# A Nanobody on the Aniline Dioxygenase Beta Subunit: A Study in Interface Chemistry

The target is the beta subunit of aniline dioxygenase, a bacterial enzyme that helps begin the breakdown of aniline. The binder is a nanobody, a single antibody domain with three variable loops, CDR1 to CDR3. Structures and outcomes alike are computed: each effect comes from comparing a structure prediction model's interface scores, and nothing here was measured.

Target sequence: MNNNKDLSIKIVDPSAVNLAYYQEIKQYSDYFWNLSNLGEPALDHKINMFLTKEARLLDQQCFDEWLTLFLEDGCYWIPGSMPAASPASEATYEFHDIRRLKDRIVRLQTGFAYSQIPVSKTNRILGAPEVWAVPGSSEGFLVRTSFIVFESRDGKSQVLSGWYGYVIIKDNDELKIKMKQINLNDCLSPQGNNSFFL

Starting nanobody sequence: QVQLVESGGGLVQAGGSLRLSCAASRSISIFNIMGWYRQAPGKQRELVADILRNGNPRYADSVKGRFTIARDNAKNTAYLQMNSLKPEDTAVYYCNALQLGALISSLWGQGTQVTVSS

Co-folded model of the target and the binder:
Amino acid sequence: MNNNKDLSIKIVDPSAVNLAYYQEIKQYSDYFWNLSNLGEPALDHKINMFLTKEARLLDQQCFDEWLTLFLEDGCYWIPGSMPAASPASEATYEFHDIRRLKDRIVRLQTGFAYSQIPVSKTNRILGAPEVWAVPGSSEGFLVRTSFIVFESRDGKSQVLSGWYGYVIIKDNDELKIKMKQINLNDCLSPQGNNSFFL
Amino acid sequence: QVQLVESGGGLVQAGGSLRLSCAASRSISIFNIMGWYRQAPGKQRELVADILRNGNPRYADSVKGRFTIARDNAKNTAYLQMNSLKPEDTAVYYCNALQLGALISSLWGQGTQVTVSS
Repeated sequence: MNNNKDLSIKIVDPSAVNLAYYQEIKQYSDYFWNLSNLGEPALDHKINMFLTKEARLLDQQCFDEWLTLFLEDGCYWIPGSMPAASPASEATYEFHDIRRLKDRIVRLQTGFAYSQIPVSKTNRILGAPEVWAVPGSSEGFLVRTSFIVFESRDGKSQVLSGWYGYVIIKDNDELKIKMKQINLNDCLSPQGNNSFFL
Repeated sequence: QVQLVESGGGLVQAGGSLRLSCAASRSISIFNIMGWYRQAPGKQRELVADILRNGNPRYADSVKGRFTIARDNAKNTAYLQMNSLKPEDTAVYYCNALQLGALISSLWGQGTQVTVSS
């Protein structure tokens, strides 16, 4: 224990996140690889509708509204290994805090307007979400669901599949994403996820 | 309805300085992130600098060390001090604000032209 001091961890954005943040996110990820310790999952209609809304916003390219689903310290993470290594690992395909997601949204929207980036049309289908409480939290929920994303761009199509692992925080009557982890089935990472989000 | 108004752009020789201001019509304390993007003709709009509500700034690599961003919640204004300007800094500079609330929008100013002559 306490090997974090000795780890050669590359911090993805040292101005926005730090080592303690990466350790917190890694701990959330680890729960998804030990689900039997959490007991039986629950159905949660509000979380199901929230994920349905997220999927719709992404497929309709409503990226500014999609971003508001995240907490200010939330993240979007595509690991390059299973189980996921630290978010700071060189194996990580993508790790974005809110500032980096906003930057990507701005680049996409202005790139689309000037035809510098071909528009991707996506449709995603989600499985029924399984919900657990985050251990020790009254407000945090671990959510797992399968996904299939069909993406068409510039006359070419691809299918991406895997499962999402979320940490969702319930604050009053609102749900917000603390972590969205995209676990792809294999190494078929889309070349340049320049035109859409998973 | 909140409006953002930029000022302080203009023409300046290389090595010079400009200070951009972005005044909001209402309290900026509601904005999680305020910042500046720039766009040269035919290019994507790119981040220059932003600053969180808590004062934590971030800079694009191309401007780090030359530009300084600040926000003044009491005056409802964000500032971008641009020093050691280069011709490559020529662009329209846009103020942006983001609120991660129940209903949101990313708000943009109309832009102010900065031109750096060699």

Residues are numbered sequentially along each chain, not by an antibody scheme.

In the starting model, the nanobody sits mainly on target helices. Its CDR2 gathers around the target's R99: D50 forms a salt bridge with it, L52 packs against it, and N56 hydrogen-bonds to it. R58 also lies there, near a like charge, but pairs with the target's D103. In CDR1, N32 hydrogen-bonds to the target's E72. In CDR3, L98 packs on L67 and K102, and L100 on E72 and I98. Framework residues Y37, R45 and W108 rest on V106.

## 1. N32P, P57Q and L98M

For the variant with N32P (CDR1), P57Q (CDR2) and L98M (CDR3), the interface with the target is predicted to bind far worse. The working design stands. N32 had hydrogen-bonded to the target's E72, L98 had packed on L67 and K102, and P57 had only grazed R99. The model finds no reliable placement for the variant, so its new contacts cannot be read. Proline's side chain cannot replace asparagine's hydrogen bond, a possible contributor, but the three mutations are not separated.

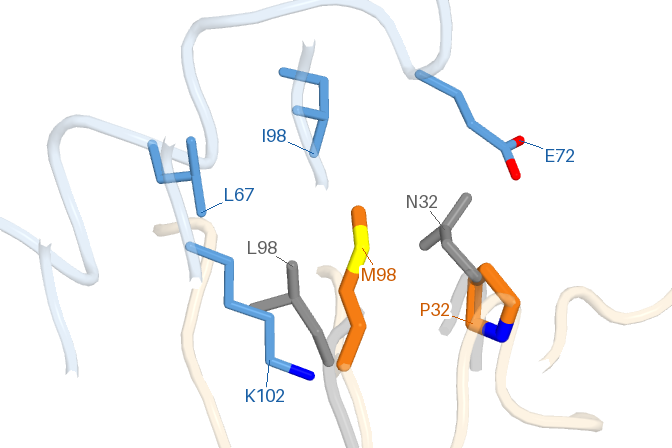
N32P and L98M laid onto the earlier pose, near the target's L67, E72, I98 and K102; old side chains are gray, new ones orange and target residues blue. Each close-up shows one of several predicted models, with close polar atoms joined by dashes; the text counts only contacts that most of the models share.

## 2. I33T and P57I

The variant carrying I33T (CDR1) and P57I (CDR2) shows greatly reduced predicted binding to the target, and the working design is kept. I33 had packed on the target's R99, while P57 made only slight contact with the same residue. No dependable pose emerges for the variant. Threonine is smaller and more polar than isoleucine, so weaker packing at position 33 may contribute, though P57I could matter as much.

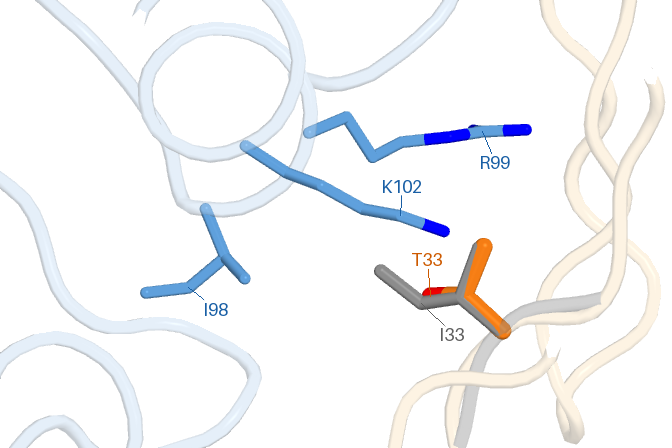
I33T laid onto the earlier pose, with the target's I98, R99 and K102.

## 3. P57E and S106D

As a result of P57E (CDR2) and S106D (CDR3), predicted affinity decreases sharply, and the working design remains in place. P57 had lightly touched the target's R99, and S106 had lightly touched D64. Again the variant's placement is too uncertain to interpret. S106D brings a negative charge towards the negatively charged D64, so repulsion is a plausible cause, but the paired mutation prevents a firm assignment.

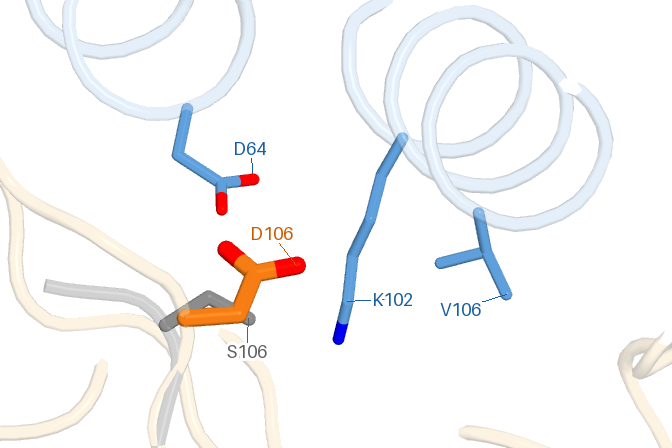
S106D laid onto the earlier pose, with the target's D64, K102 and V106.

## 4. R58Y, A102G and S106N

For binding to the target, the combination of R58Y (CDR2) with A102G and S106N (both CDR3) is predicted to be neutral, so the working design does not change. R58 loses its salt bridge with D103 and its hydrogen bond to the backbone of R99, while Y58 still packs on R99. N106 gains a hydrogen bond to D64, and G102 touches T68 only lightly. The pose shifts: I33 and Y37 gain contacts with K102, while R45 gives up V106 and T110. These gains and losses may roughly offset one another.

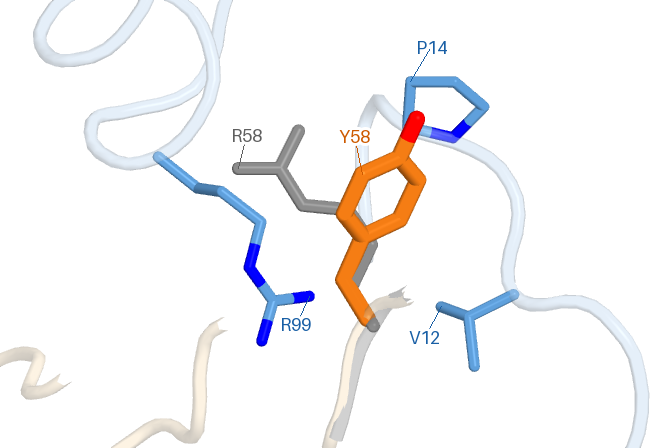
R58Y, with the old binder laid onto the new pose, near the target's V12, P14 and R99.

## 5. I51Q and R58Q

For the variant with I51Q and R58Q, both in CDR2, the interface is predicted to bind worse, and the working design is retained. Position 51 touches the target's R99 only lightly before and after. Q58 still packs on R99 but loses the salt bridge with D103 and the hydrogen bond to R99's backbone. Glutamine carries neither arginine's charge nor an aromatic ring, which may leave it a poor substitute here. I33 gains contact with I98, evidently without making up the difference.

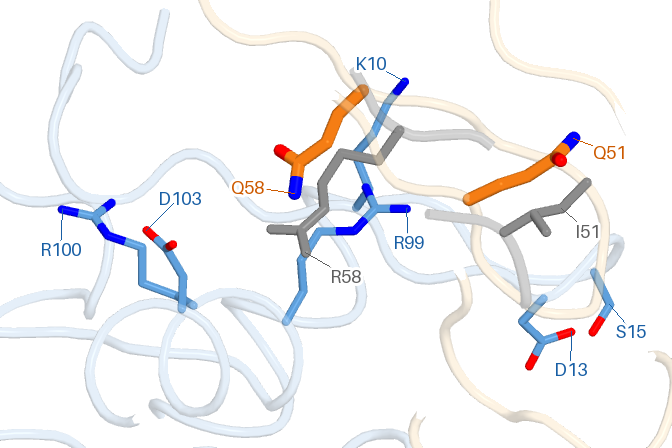
I51Q and R58Q near the target's K10, D13, S15, R99, R100 and D103.

## 6. D50L, L52F and L100I

The variant combining D50L and L52F (CDR2) with L100I (CDR3) shows a large loss of predicted binding, leaving the working design as before. D50 had formed a salt bridge with the target's R99, L52 had packed on the same arginine, and L100 had packed on E72 and I98. The new pose is not trustworthy enough to compare. Losing the negative charge opposite R99 is a likely contributor, since leucine cannot form a salt bridge, but the other mutations may also contribute.

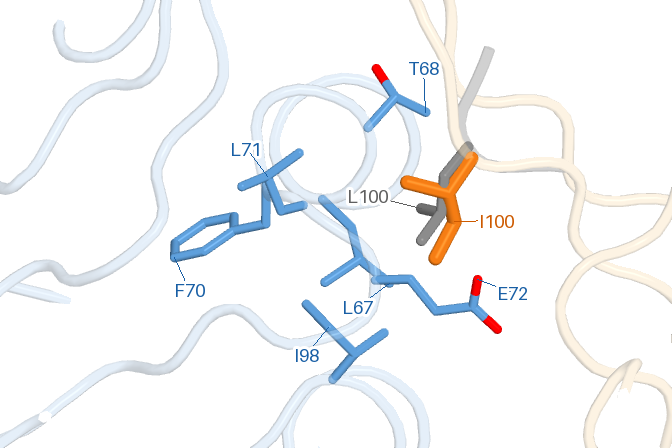
L100I laid onto the earlier pose, with the target's L67, T68, F70, L71, E72 and I98.

## 7. N32R and L100I

As a result of N32R (CDR1) and L100I (CDR3), predicted affinity decreases, and the working design is not replaced. R32 does find partners: it hydrogen-bonds to the backbone of the target's F70 and packs on E72 and I98. It also comes close to K176, and this meeting of positive charges may count against it. I100, meanwhile, loses leucine's steady contacts with E72 and I98. Framework contacts from Q44 and R45 to G111, V106 and T110 disappear too.

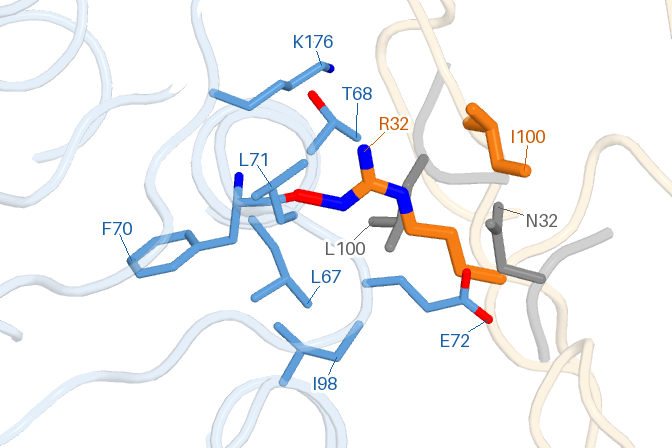
N32R and L100I near the target's L67, T68, F70, L71, E72, I98 and K176.

## 8. N32F, R58Y and L98F

For binding to the target, the trio of N32F (CDR1), R58Y (CDR2) and L98F (CDR3) is predicted to be beneficial, and this variant becomes the working design. F32 gives up the hydrogen bond to E72 but packs on both E72 and I98. Y58 keeps its packing on R99 without R58's like charge, though the salt bridge with D103 goes. F98 holds L67 and K102, as leucine did. More aromatic packing may outweigh the lost polar and framework contacts, but the trio's effects cannot be divided.

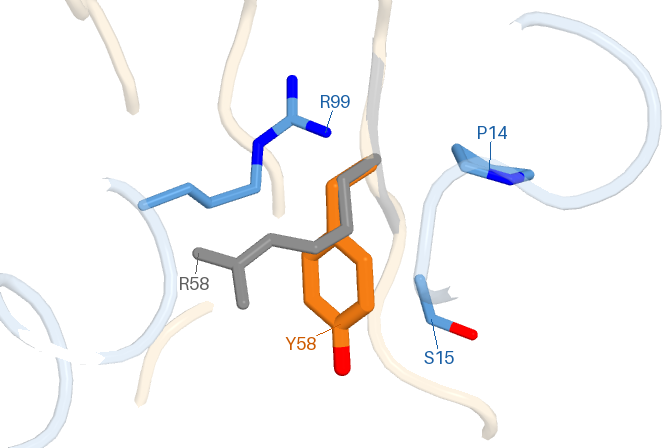
R58Y, with the old binder laid onto the new pose, near the target's P14, S15 and R99.

## 9. Y59L and L100F

For the variant with Y59L (CDR2) and L100F (CDR3), the interface is predicted to bind better, and it is carried forward. Position 59 has no steady target contact with either residue. At position 100, leucine had packed on L67 and E72; phenylalanine packs on T68, L71, E72 and I98. Its larger, nonpolar ring probably covers more of this patch. F98 also gains contact with T68. The contacts point towards L100F, but Y59L was not tested apart from it.

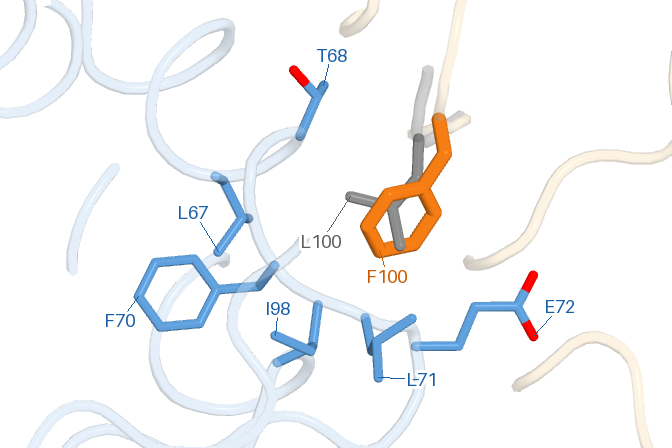
L100F with the target's L67, T68, F70, L71, E72 and I98.

## 10. Y58R and F100L

The variant with Y58R (CDR2) and F100L (CDR3), which restores the starting residue at both positions, shows reduced predicted binding. The working design keeps Y58 and F100. R58 regains a hydrogen bond to the backbone of R99 but now lies near the like charges of both R99 and R100. L100 retains E72 while losing T68, L71 and I98. The smaller leucine plausibly covers less surface, although the returning charge may contribute as well.

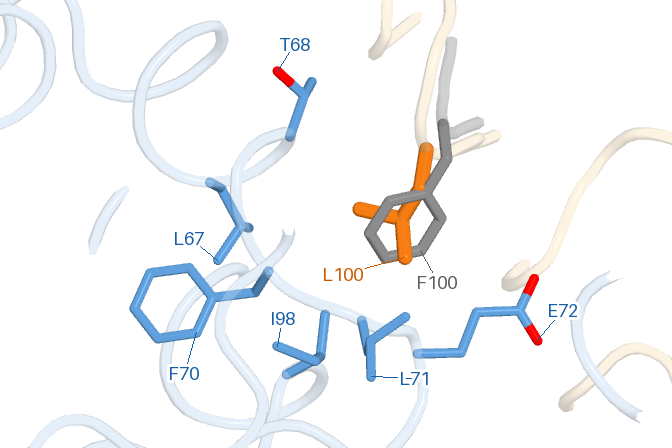
F100L with the target's L67, T68, F70, L71, E72 and I98.

## 11. N54Q, Y58F and G101D

As a result of N54Q and Y58F in CDR2 and G101D in CDR3, predicted affinity drops steeply, and the working design carries on unaltered. N54 had brushed S15, Y58 had packed on R99, and G101 had brushed T68. The model does not settle on a credible arrangement for the variant. Y58F removes only a hydroxyl group and keeps the ring, but no mutation was tested alone, and the earlier contacts do not explain so large a loss.

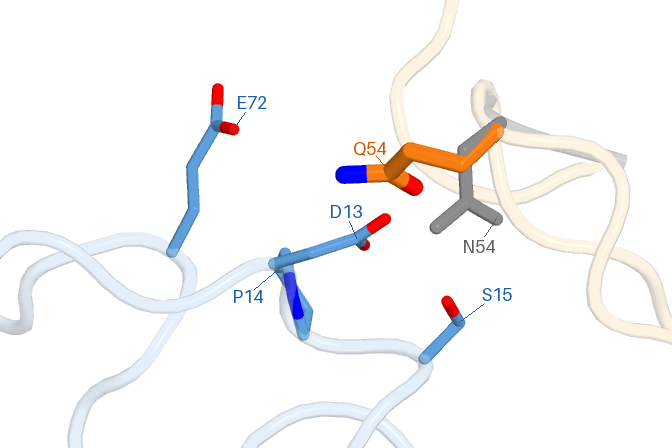
N54Q laid onto the earlier pose, with the target's D13, P14, S15 and E72.

## 12. F32W, D50E and G101Y

For binding to the target, the set F32W (CDR1), D50E (CDR2) and G101Y (CDR3) is predicted to be strongly detrimental, and the working design holds its place. F32 had packed on E72 and I98, D50 had paired with R99, and G101 had lightly met T68. The variant's pose is too uncertain to show what replaces them. Glutamate preserves the charge at position 50 but is longer, so length may matter there; the two bulkier aromatic residues are equally open to suspicion.

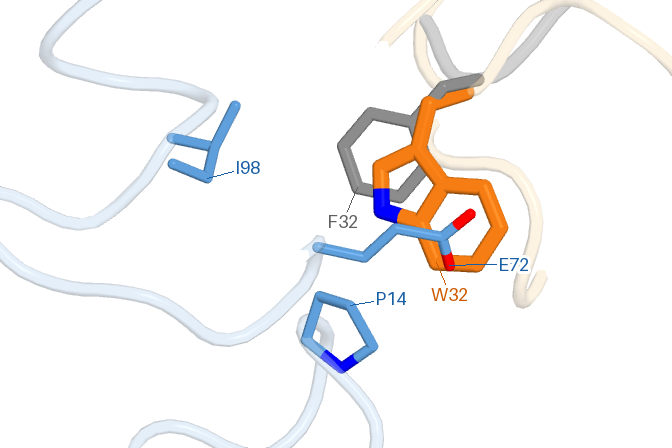
F32W laid onto the earlier pose, with the target's P14, E72 and I98.

## 13. Q99R and G101L

For the variant with Q99R and G101L, both in CDR3, the interface is predicted to bind better, and it becomes the working design. Neither position changes much directly: each makes only glancing contact with the target's T68 before and after. The gains lie beside them, where F100 adds packing on F70 and A102 packs on E65. The benefit may therefore be indirect, through neighboring loop residues, and cannot be assigned to one mutation.

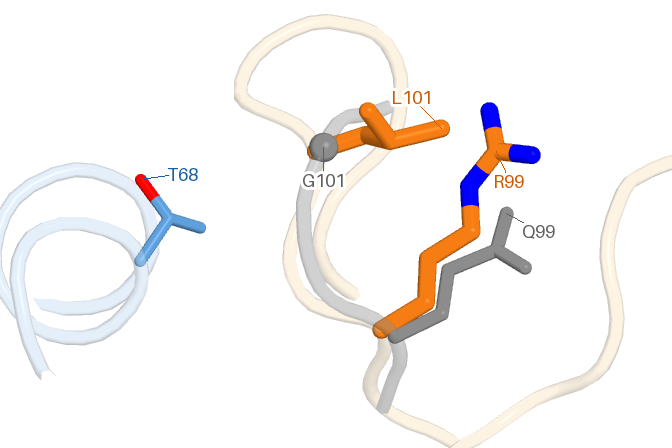
Q99R and G101L near the target's T68.

## 14. L52T and S106E

The variant with L52T (CDR2) and S106E (CDR3) shows severely reduced predicted binding, so the working design is left as it is. L52 had packed on S15 and R99; S106 had packed on D64 and hydrogen-bonded to K102. No convincing pose is available for comparison. S106E places a negative charge near D64, and repulsion could again contribute, but the smaller, more polar threonine at position 52 may do so too.

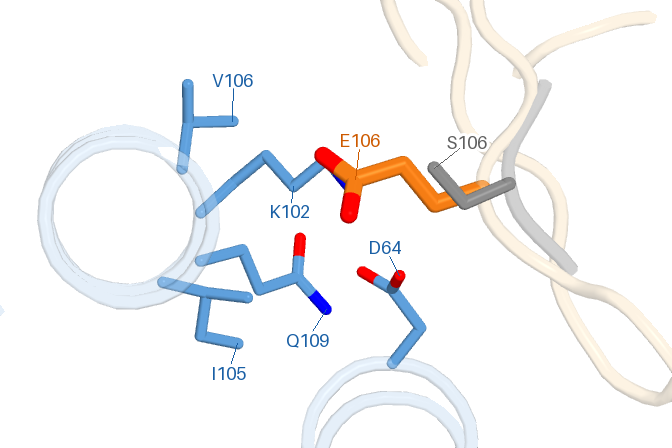
S106E laid onto the earlier pose, with the target's D64, K102, I105, V106 and Q109.

## 15. F32L and R53K

As a result of F32L (CDR1) and R53K (CDR2), predicted affinity decreases greatly, and the working design is not displaced. L32 still packs on E72 but loses I98, perhaps because it is smaller than phenylalanine and has no aromatic ring. K53 preserves the salt bridge with E72. Elsewhere, F98 loses T68, A102 loses E65 and S106 loses D64, while I33 gains R99 and N96 gains a hydrogen bond to K102. The visible contacts only partly explain so large a drop.

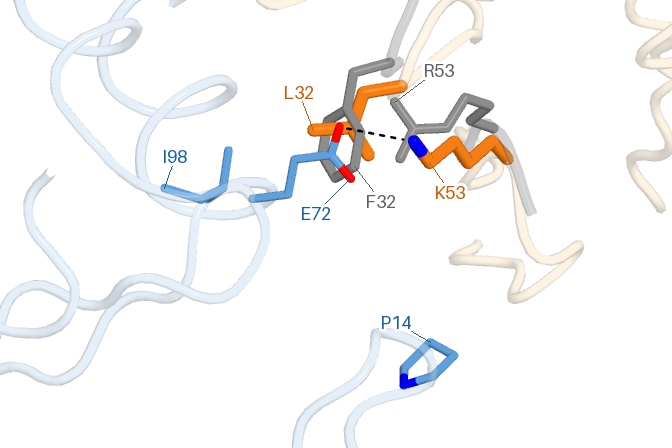
F32L and R53K near the target's P14, E72 and I98.

## The final design

The best design overall is the Q99R and G101L variant, which also carries N32F, R58Y, Y59L, L98F and L100F. It is predicted to bind far better than the starting nanobody, with a confidently modelled interface.

Final nanobody sequence: QVQLVESGGGLVQAGGSLRLSCAASRSISIFFIMGWYRQAPGKQRELVADILRNGNPYLADSVKGRFTIARDNAKNTAYLQMNSLKPEDTAVYYCNAFRFLALISSLWGQGTQVTVSS

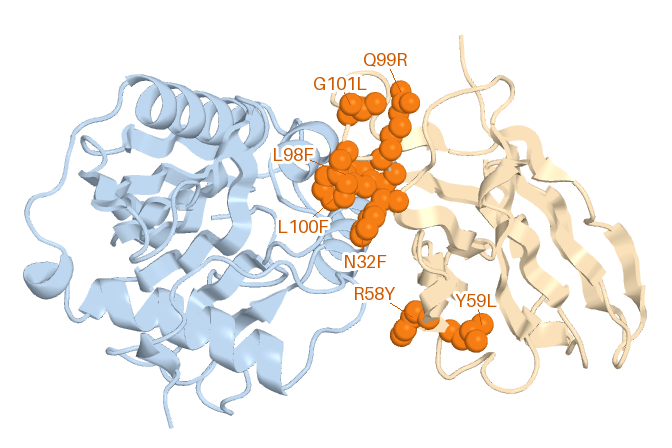
The whole final complex, with the target in pale blue, the binder in pale orange, and side chains that differ from the start as orange spheres.

## What this target wants from a binder

The predictions favor aromatic packing from the binder's CDR1 and CDR3. F100 has the clearest support: it spreads over the target's T68, F70, L71, E72 and I98, and both leucine and isoleucine fare worse in combinations. F32 suits E72 and I98, while proline, arginine, tryptophan and leucine all appear in weaker variants. F98 covers L67, T68 and K102.

Around the target's R99, the predictions favor aspartate at position 50, a nonpolar L52 and an aromatic Y58. Arginine at position 58 can pair with D103 but also crowds like charge, and glutamine looks no better. R53 contributes a salt bridge with E72.

Near the target's D64, a small, uncharged S106 is favored over aspartate or glutamate; asparagine appears tolerable. P57 is best left alone, since every variant that replaces it scores far worse, though never in isolation. The same caution covers most of these lessons: mutations were usually tested together, so they are computed preferences, not proven rules.